A proline on one strand of the target, a SET domain-containing protein, was a landmark of the site, where side chains from the first and fourth helices of a 72-residue minibinder came together.

Target sequence: MNSDVVIQKSGIEGKGLFANRKFKKGELVIKWNLNIILTKEEVKKISENERRYVYPLKDKFLLQQPPARYVNHSCDPNTKVVDDSSDVALRDIEKGEEITSDYSDSFVPGESMGCKCGSKNCKSIIGQDN

Starting binder: SLEEKALRFLDVMDLTPEEKERMARYVRAMFRVRRGDPSARLSPEEMEEFNRLLEKSGFMSRFSYAVFERLQ

Backbone model:
Amino acid sequence: MNSDVVIQKSGIEGKGLFANRKFKKGELVIKWNLNIILTKEEVKKISENERRYVYPLKDKFLLQQPPARYVNHSCDPNTKVVDDSSDVALRDIEKGEEITSDYSDSFVPGESMGCKCGSKNCKSIIGQDN
Amino acid sequence: SLEEKALRFLDVMDLTPEEKERMARYVRAMFRVRRGDPSARLSPEEMEEFNRLLEKSGFMSRFSYAVFERLQ
């Protein structure tokens, strides 16, 4: 099987998605499967384990599928979510790196906000000691 | 926007309507602070209630967890 990404055990959370080749900055890494769309009432009916993979859209909810559901959140990600439908490399990603994204599509990267995402690369926010 | 997505997750939480309204007020206030309005900062008591209601809600997608943790 010829796959550019692979699911493996993650140091961030459970399973994660890892690069199986180098990706260049700007390259499409993951195209989301958009087929499973839920209403808010349907979200309340699915299992707790499946609700973990619910992603909000404008007037509905997407139930993310593999492999995208295994992209973990990071405050210092190597991909950006584009159009609520894909993960695009923010920088070169080497083979073996875990693929991560900031789940916020409306935050300006680098805003001074503090982060508790659990990333080992998460840096303290300078200037937020007030 | 992230604020809109956060508020949409409140709709699916297992909370009373009154609790959802309080949570919405708290979420909007925290986003106002992040947009540069420090007068909207929640009191320590309000922040404690926010966290208690998050735990009570029982619903935390990986996306909503990351958003609500970032707000604190």

All complexes were modelled, and the binding outcomes drawn from them were predicted rather than measured.

At the start, binder helix 1 lay against that proline, P56, and target K40, V43 and F61. A binder loop passed target R51 and R52 and led into helix 4, which met target Y53, Y55 and Y103. Each mutant was built from the best design so far, the current lead, and compared with it. All swaps were in the binder.

Predicted affinity for the F9M, F59K mutant went up sharply. In helix 1, F9 had rested on target P56, whereas the flexible M9 also reached target V54 and F61. In the loop, F59 had lain against target V43 and R51, while K59 sat between target E48, of opposite charge, and R52, of like charge. The binder shifted, giving up hydrogen bonds from K5, S61 and R62 and gaining a salt bridge from D11 to target K40. Fuller coverage of the nonpolar patch may have helped, but neither swap was tested alone. This mutant became the current lead.

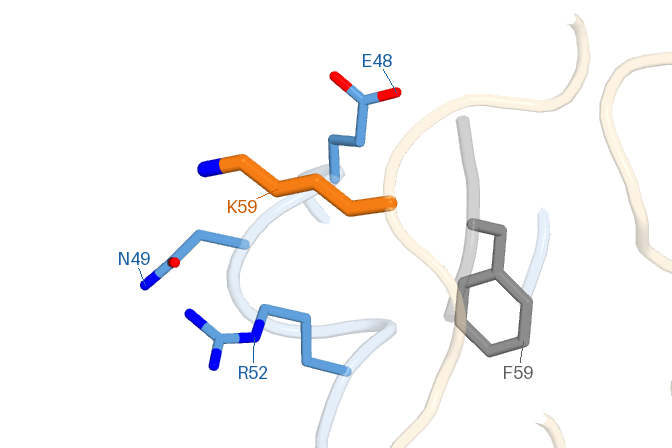
F59K near target E48, N49 and R52, with the old binder laid onto the new pose, the old side chain gray, the new one orange and target residues blue. These views use one predicted model apiece and draw its polar contacts as dashes; a bond that most other predictions lack is treated as absent in the text.

With R34L, R35A and R62L applied, binding was predicted to go down steeply, and the binder could not be placed reliably. In helix 2, R34 had touched target I125, and R35 had no lasting partner. R62, in helix 4, had lain against target Y53 and Y103 and hydrogen-bonded to target N72. Leucine lacks arginine's reach and polar tip, making R62L a plausible cause. The lead was kept.

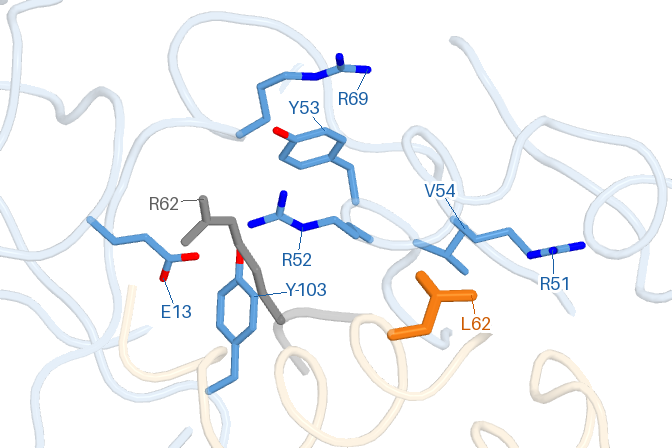
R62L laid onto the earlier design's pose, among target R52, Y53, R69 and Y103.

R8F, D11E and S64M together improved predicted binding. R8, in helix 1, had hydrogen-bonded to the backbone of target L57 and K58 and touched F61. F8 instead set its ring against target D59, K60 and F61. E11 only grazed target K40, losing the salt bridge, and position 64 in helix 4 stayed free of lasting contacts. Binder K5 regained its hydrogen bond to target Y55, while binder V67 left target S104. Nonpolar packing at position 8 may have outweighed the lost polar bonds. All three swaps were carried forward.

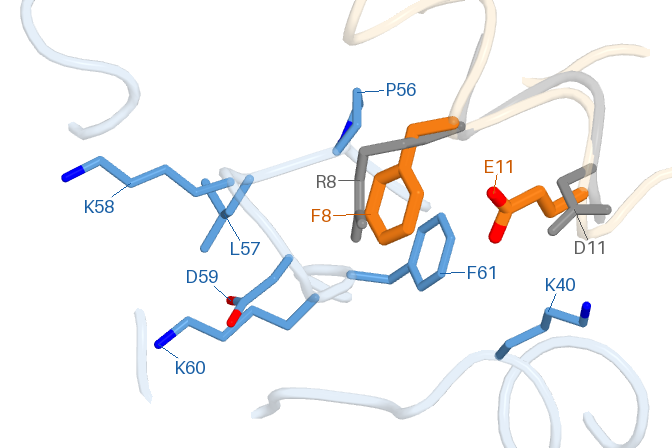
R8F and D11E with target K40 and the stretch from P56 to F61.

Modelled binding, given S57A and M60I, stayed about level. Position 57 in helix 3 made no consistent contact in either form, and both side chains at loop position 60 merely brushed target R52. The hydrogen bond from binder K5 to target Y55 disappeared at no evident cost. Neither swap was retained.

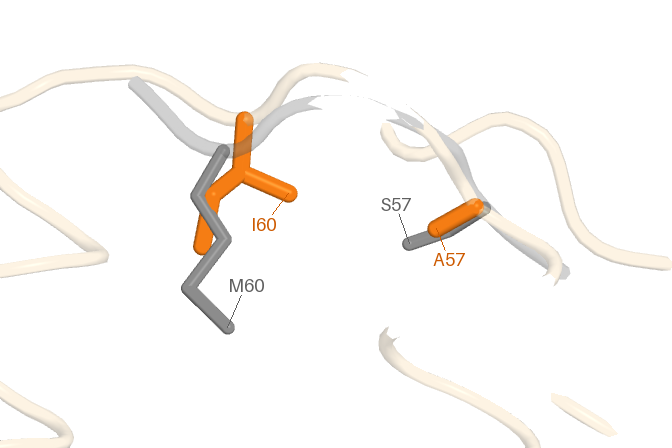
M60I and S57A, with no target residue near enough to draw.

The F8A, E11D, A66H mutant was predicted to be far looser than the current lead. A8 kept target F61 but no longer reached D59 or K60. D11 restored the salt bridge to target K40, and H66, in helix 4, pressed on target H73 and Y103, which alanine had only skimmed. The binder also moved. Too little bulk at position 8 or too much at 66 could explain the loss, which the salt bridge did not offset. The mutant was dropped.

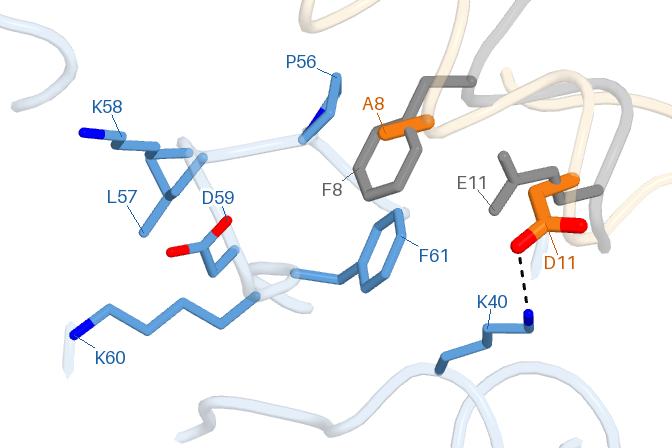
F8A and E11D beside target K40, P56, D59, K60 and F61.

Against the current lead, the R62M, F63A mutant was computed to bind far more weakly. No dependable complex emerged. R62 had lain along target Y53, R69 and Y103, with hydrogen bonds to target Q64, Y103 and the backbone of R69 and V71. Its neighbour F63 had covered target Y55, P56 and Y103. Methionine cannot supply those bonds, nor can alanine fill a ring's space, so either swap may have loosened helix 4. Both were discarded.

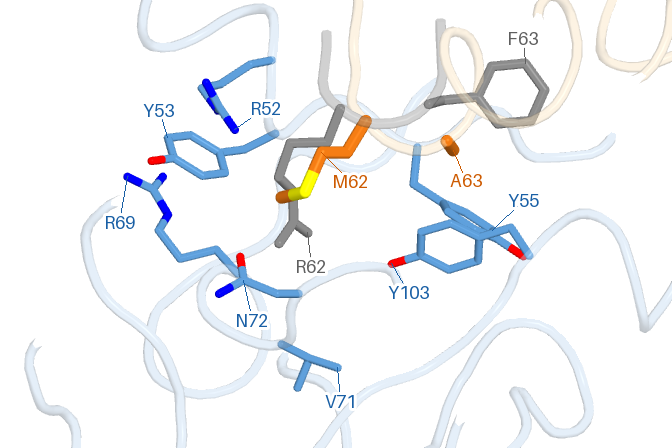
R62M and F63A among target Y53, Y55, R69, V71 and Y103.

Predicted affinity for the E11Y, A66N, E69Y mutant fell steeply, and its position on the target was uncertain. E11 and A66 had made only glancing contacts, while E69, in helix 4, had hydrogen-bonded to target H73. Losing that bond or crowding position 66 might have been responsible, but the contacts could not settle it. The lead stood.

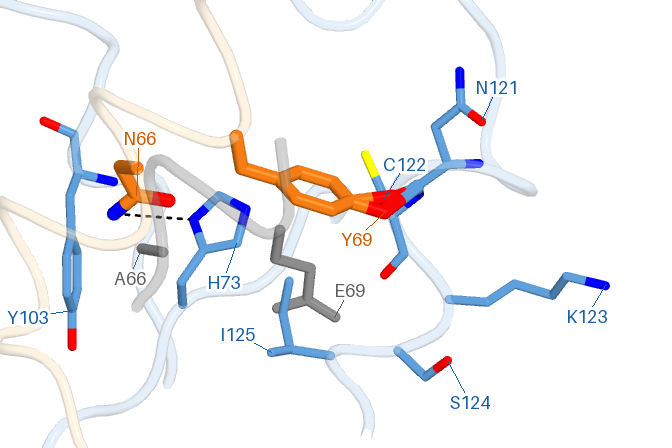
A66N and E69Y with target H73, Y103 and N121 to I125.

Once L2Y, F8W and D14Y were applied, expected binding went down sharply. In helix 1, Y2 left target S104 for S106 through P109, and W8 kept target D59 and F61 but not K60. In the following loop, Y14 replaced a salt bridge to target R51 with a hydrogen bond and packing. The binder shifted, and its M9 lost target V54, suggesting that the larger rings had displaced helix 1. None was kept.

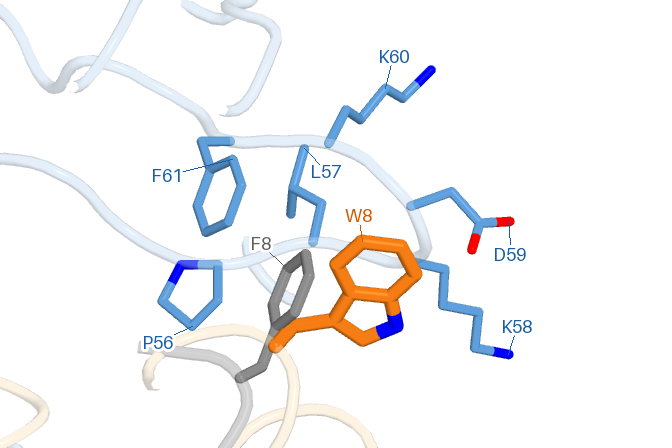
F8W alongside target residues P56 to F61.

K59R, R62M and F63Y greatly impaired predicted binding. R59 left target E48 and approached the like charge of target R51. M62 kept the backbone bond to target R52 and still met Y53 and Y103, but lacked arginine's other hydrogen bonds. Y63 gained target Y53, V54 and Q64 and lost P56 as the binder moved. The new packing apparently could not make up for these changes, and the lead remained.

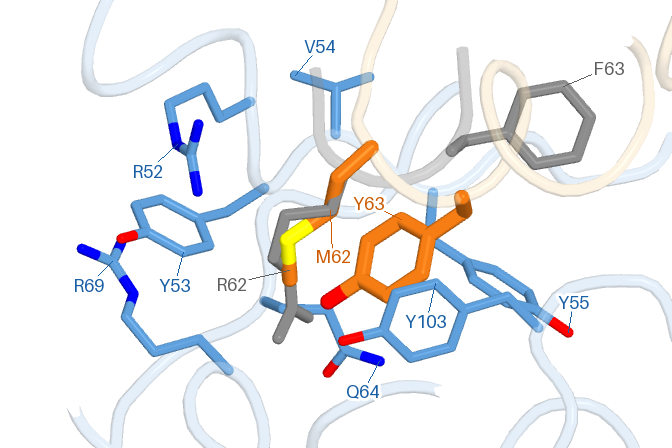
R62M and F63Y with target R52, Y53, Y55, Q64 and Y103.

Computed binding, given K5V and V12Y, dropped a long way, leaving no trustworthy placement. K5, in helix 1, had rested on target P56, hydrogen-bonded to Y55 and formed a salt bridge with D84. Valine can make neither polar contact. V12 had nestled among target K40, V43 and F61, where tyrosine may have been too large. Both swaps were set aside.

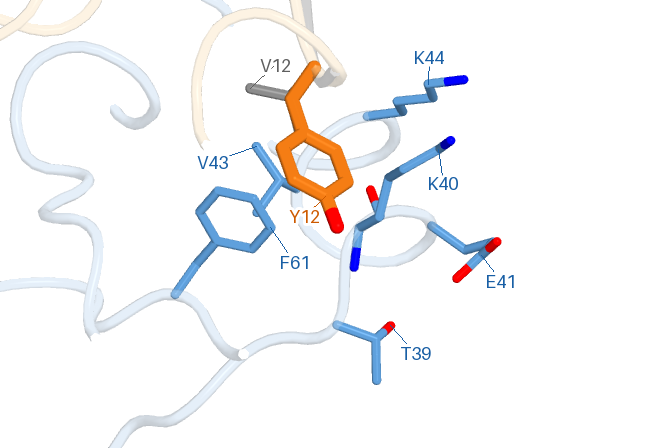
V12Y laid onto the earlier design's pose, near target K40, V43, K44 and F61.

The L2V, F8M, S61K mutant came out far looser than the current lead in the prediction. V2 moved from target S104 to D105, and M8 touched target P56, K58, D59 and F61. In the loop, S61 had leaned on target R52, but K61 found no regular partner. The binder shifted, and R62 lost both its backbone bond to target R52 and its packing with Y53. Since M8 remained well packed, the disturbed loop seemed the likelier cause. The lead was unchanged.

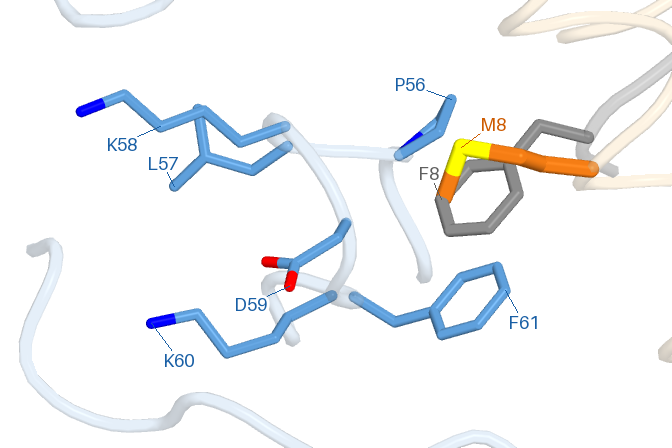
F8M beside target P56, K58, D59 and F61.

Compared with the current lead, the F8L, M60I, Y65E mutant was predicted to bind more tightly. L8 held target D59 and F61 and exchanged K60 for P56. I60 made a backbone hydrogen bond to target R52. In helix 4, Y65 had scarcely reached target H73, whereas E65 formed a salt bridge with target R52, despite the nearby negative charge of target E13. Binder A66 settled onto target H73. M60I had appeared in a neutral mutant, hinting that leucine's fit or the new charge pair mattered more. This mutant became the current lead.

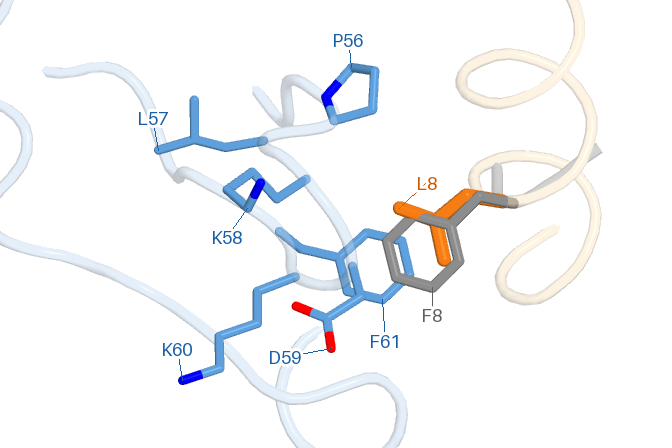
F8L with target P56, D59, K60 and F61.

Predicted affinity for the E3K, A66G mutant stayed about the same. K3, in helix 1, lost a faint contact with target N130. G66 only skimmed target H73, where alanine had packed, while binder F63 picked up target S104. The alanine methyl group therefore seemed dispensable. Neither swap was adopted.

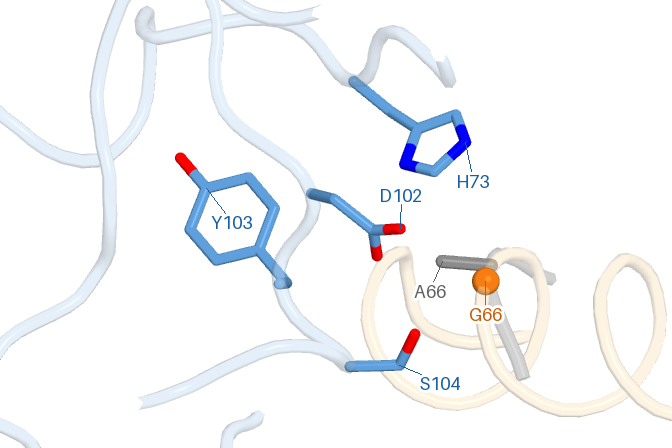
A66G near target H73, D102, Y103 and S104.

With L8R and S61E applied, modelled binding went far down. R8 recovered its hydrogen bonds to the backbone of target L57 and K58 and kept F61, but lost leucine's contacts with target P56 and D59. E61 only brushed target R51, R52 and V54, whereas serine had sat against R52. This fitted a preference for a nonpolar residue at 8, a small one at 61, or both. The lead was retained.

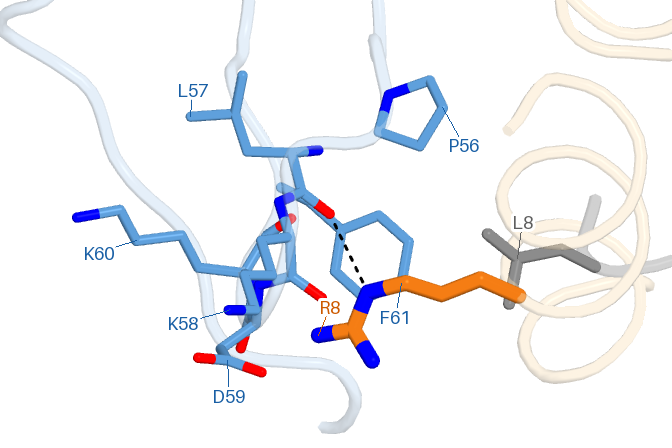
L8R beside target P56, L57, K58 and F61.

K5H, R34K and R35E were predicted to impair binding. H5 stayed on target P56, added F107 and hydrogen-bonded to the K58 backbone, but lost the salt bridge with target D84. Binder L2 and F63 also gained target F107, while binder A66 left target H73. Positions 34 and 35 had no stable contacts before or after, so the missing salt bridge was the most direct explanation, though not an isolated one. The swaps were dropped.

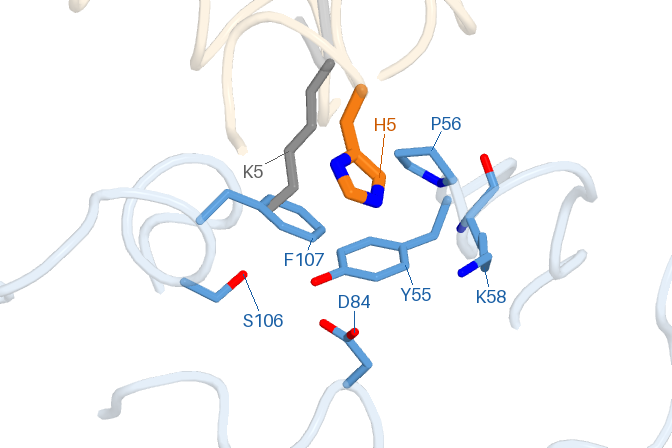
K5H among target Y55, P56, K58, D84 and F107.

Expected binding, given V67Y and R70D, dropped steeply. In helix 4, V67 had hardly met target S104, while Y67 lay against both S104 and P56. R70 had formed a salt bridge with target D102 and a hydrogen bond to S104, and D70 kept only packing with S104. The binder moved, breaking the bonds from its K59 to target E48 and its E69 to target H73. Charge reversal, added bulk or both may have unseated the helix. The lead stayed in place.

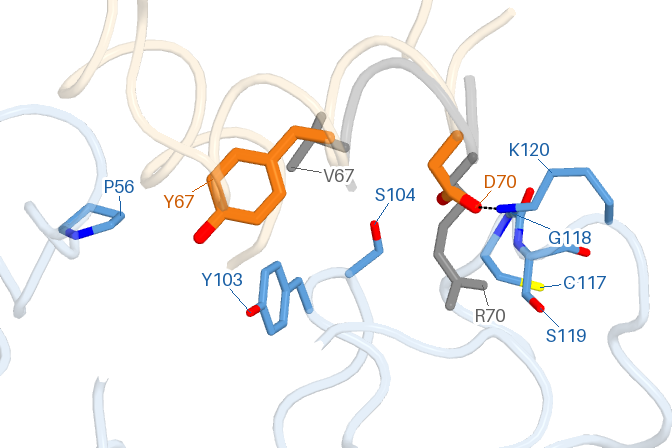
R70D and V67Y with target P56, Y103, S104 and C117 to K120.

The best design overall was the lead produced by F8L, M60I and Y65E. It differed from the start by R8L, F9M, D11E, F59K, M60I, S64M and Y65E, was predicted to bind far better, and had a confidently modelled interface.

Final binder: SLEEKALLMLEVMDLTPEEKERMARYVRAMFRVRRGDPSARLSPEEMEEFNRLLEKSGKISRFMEAVFERLQ

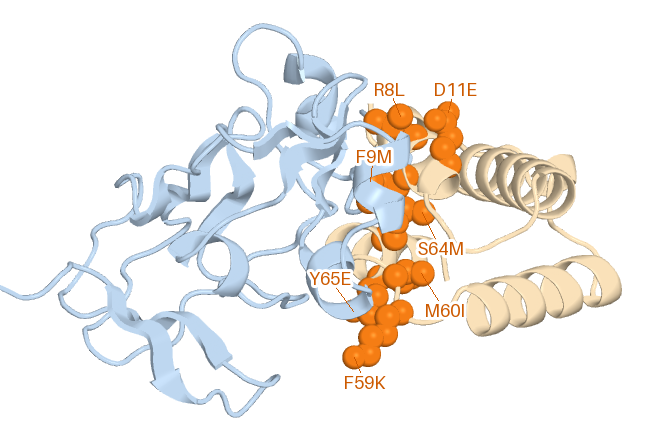
The whole final complex, with the target pale blue, the binder pale orange and side chains that differ from the start as orange spheres.

Because swaps always came in groups, the preferences at single positions remained inferences. In helix 1, the predictions favored moderately sized nonpolar side chains, L8, M9 and V12, over the target patch of V43, V54, P56 and F61, with a positive K5 beside target D84. In the loop they favored K59 near target E48 and a small S61 against target R52. In helix 4 they favored a long, hydrogen-bonding R62 against target Y53 and Y103, an aromatic F63 on target Y55, P56 and Y103, and a small residue at 66. Binder E65, E69 and R70 supplied polar partners for target R52, H73 and D102, respectively. The predictions disfavored mutants that replaced R62 or F63, removed the positive charge at 5 or 70, put a charge at 61, enlarged 12 or 66, or placed alanine, tryptophan or arginine at 8.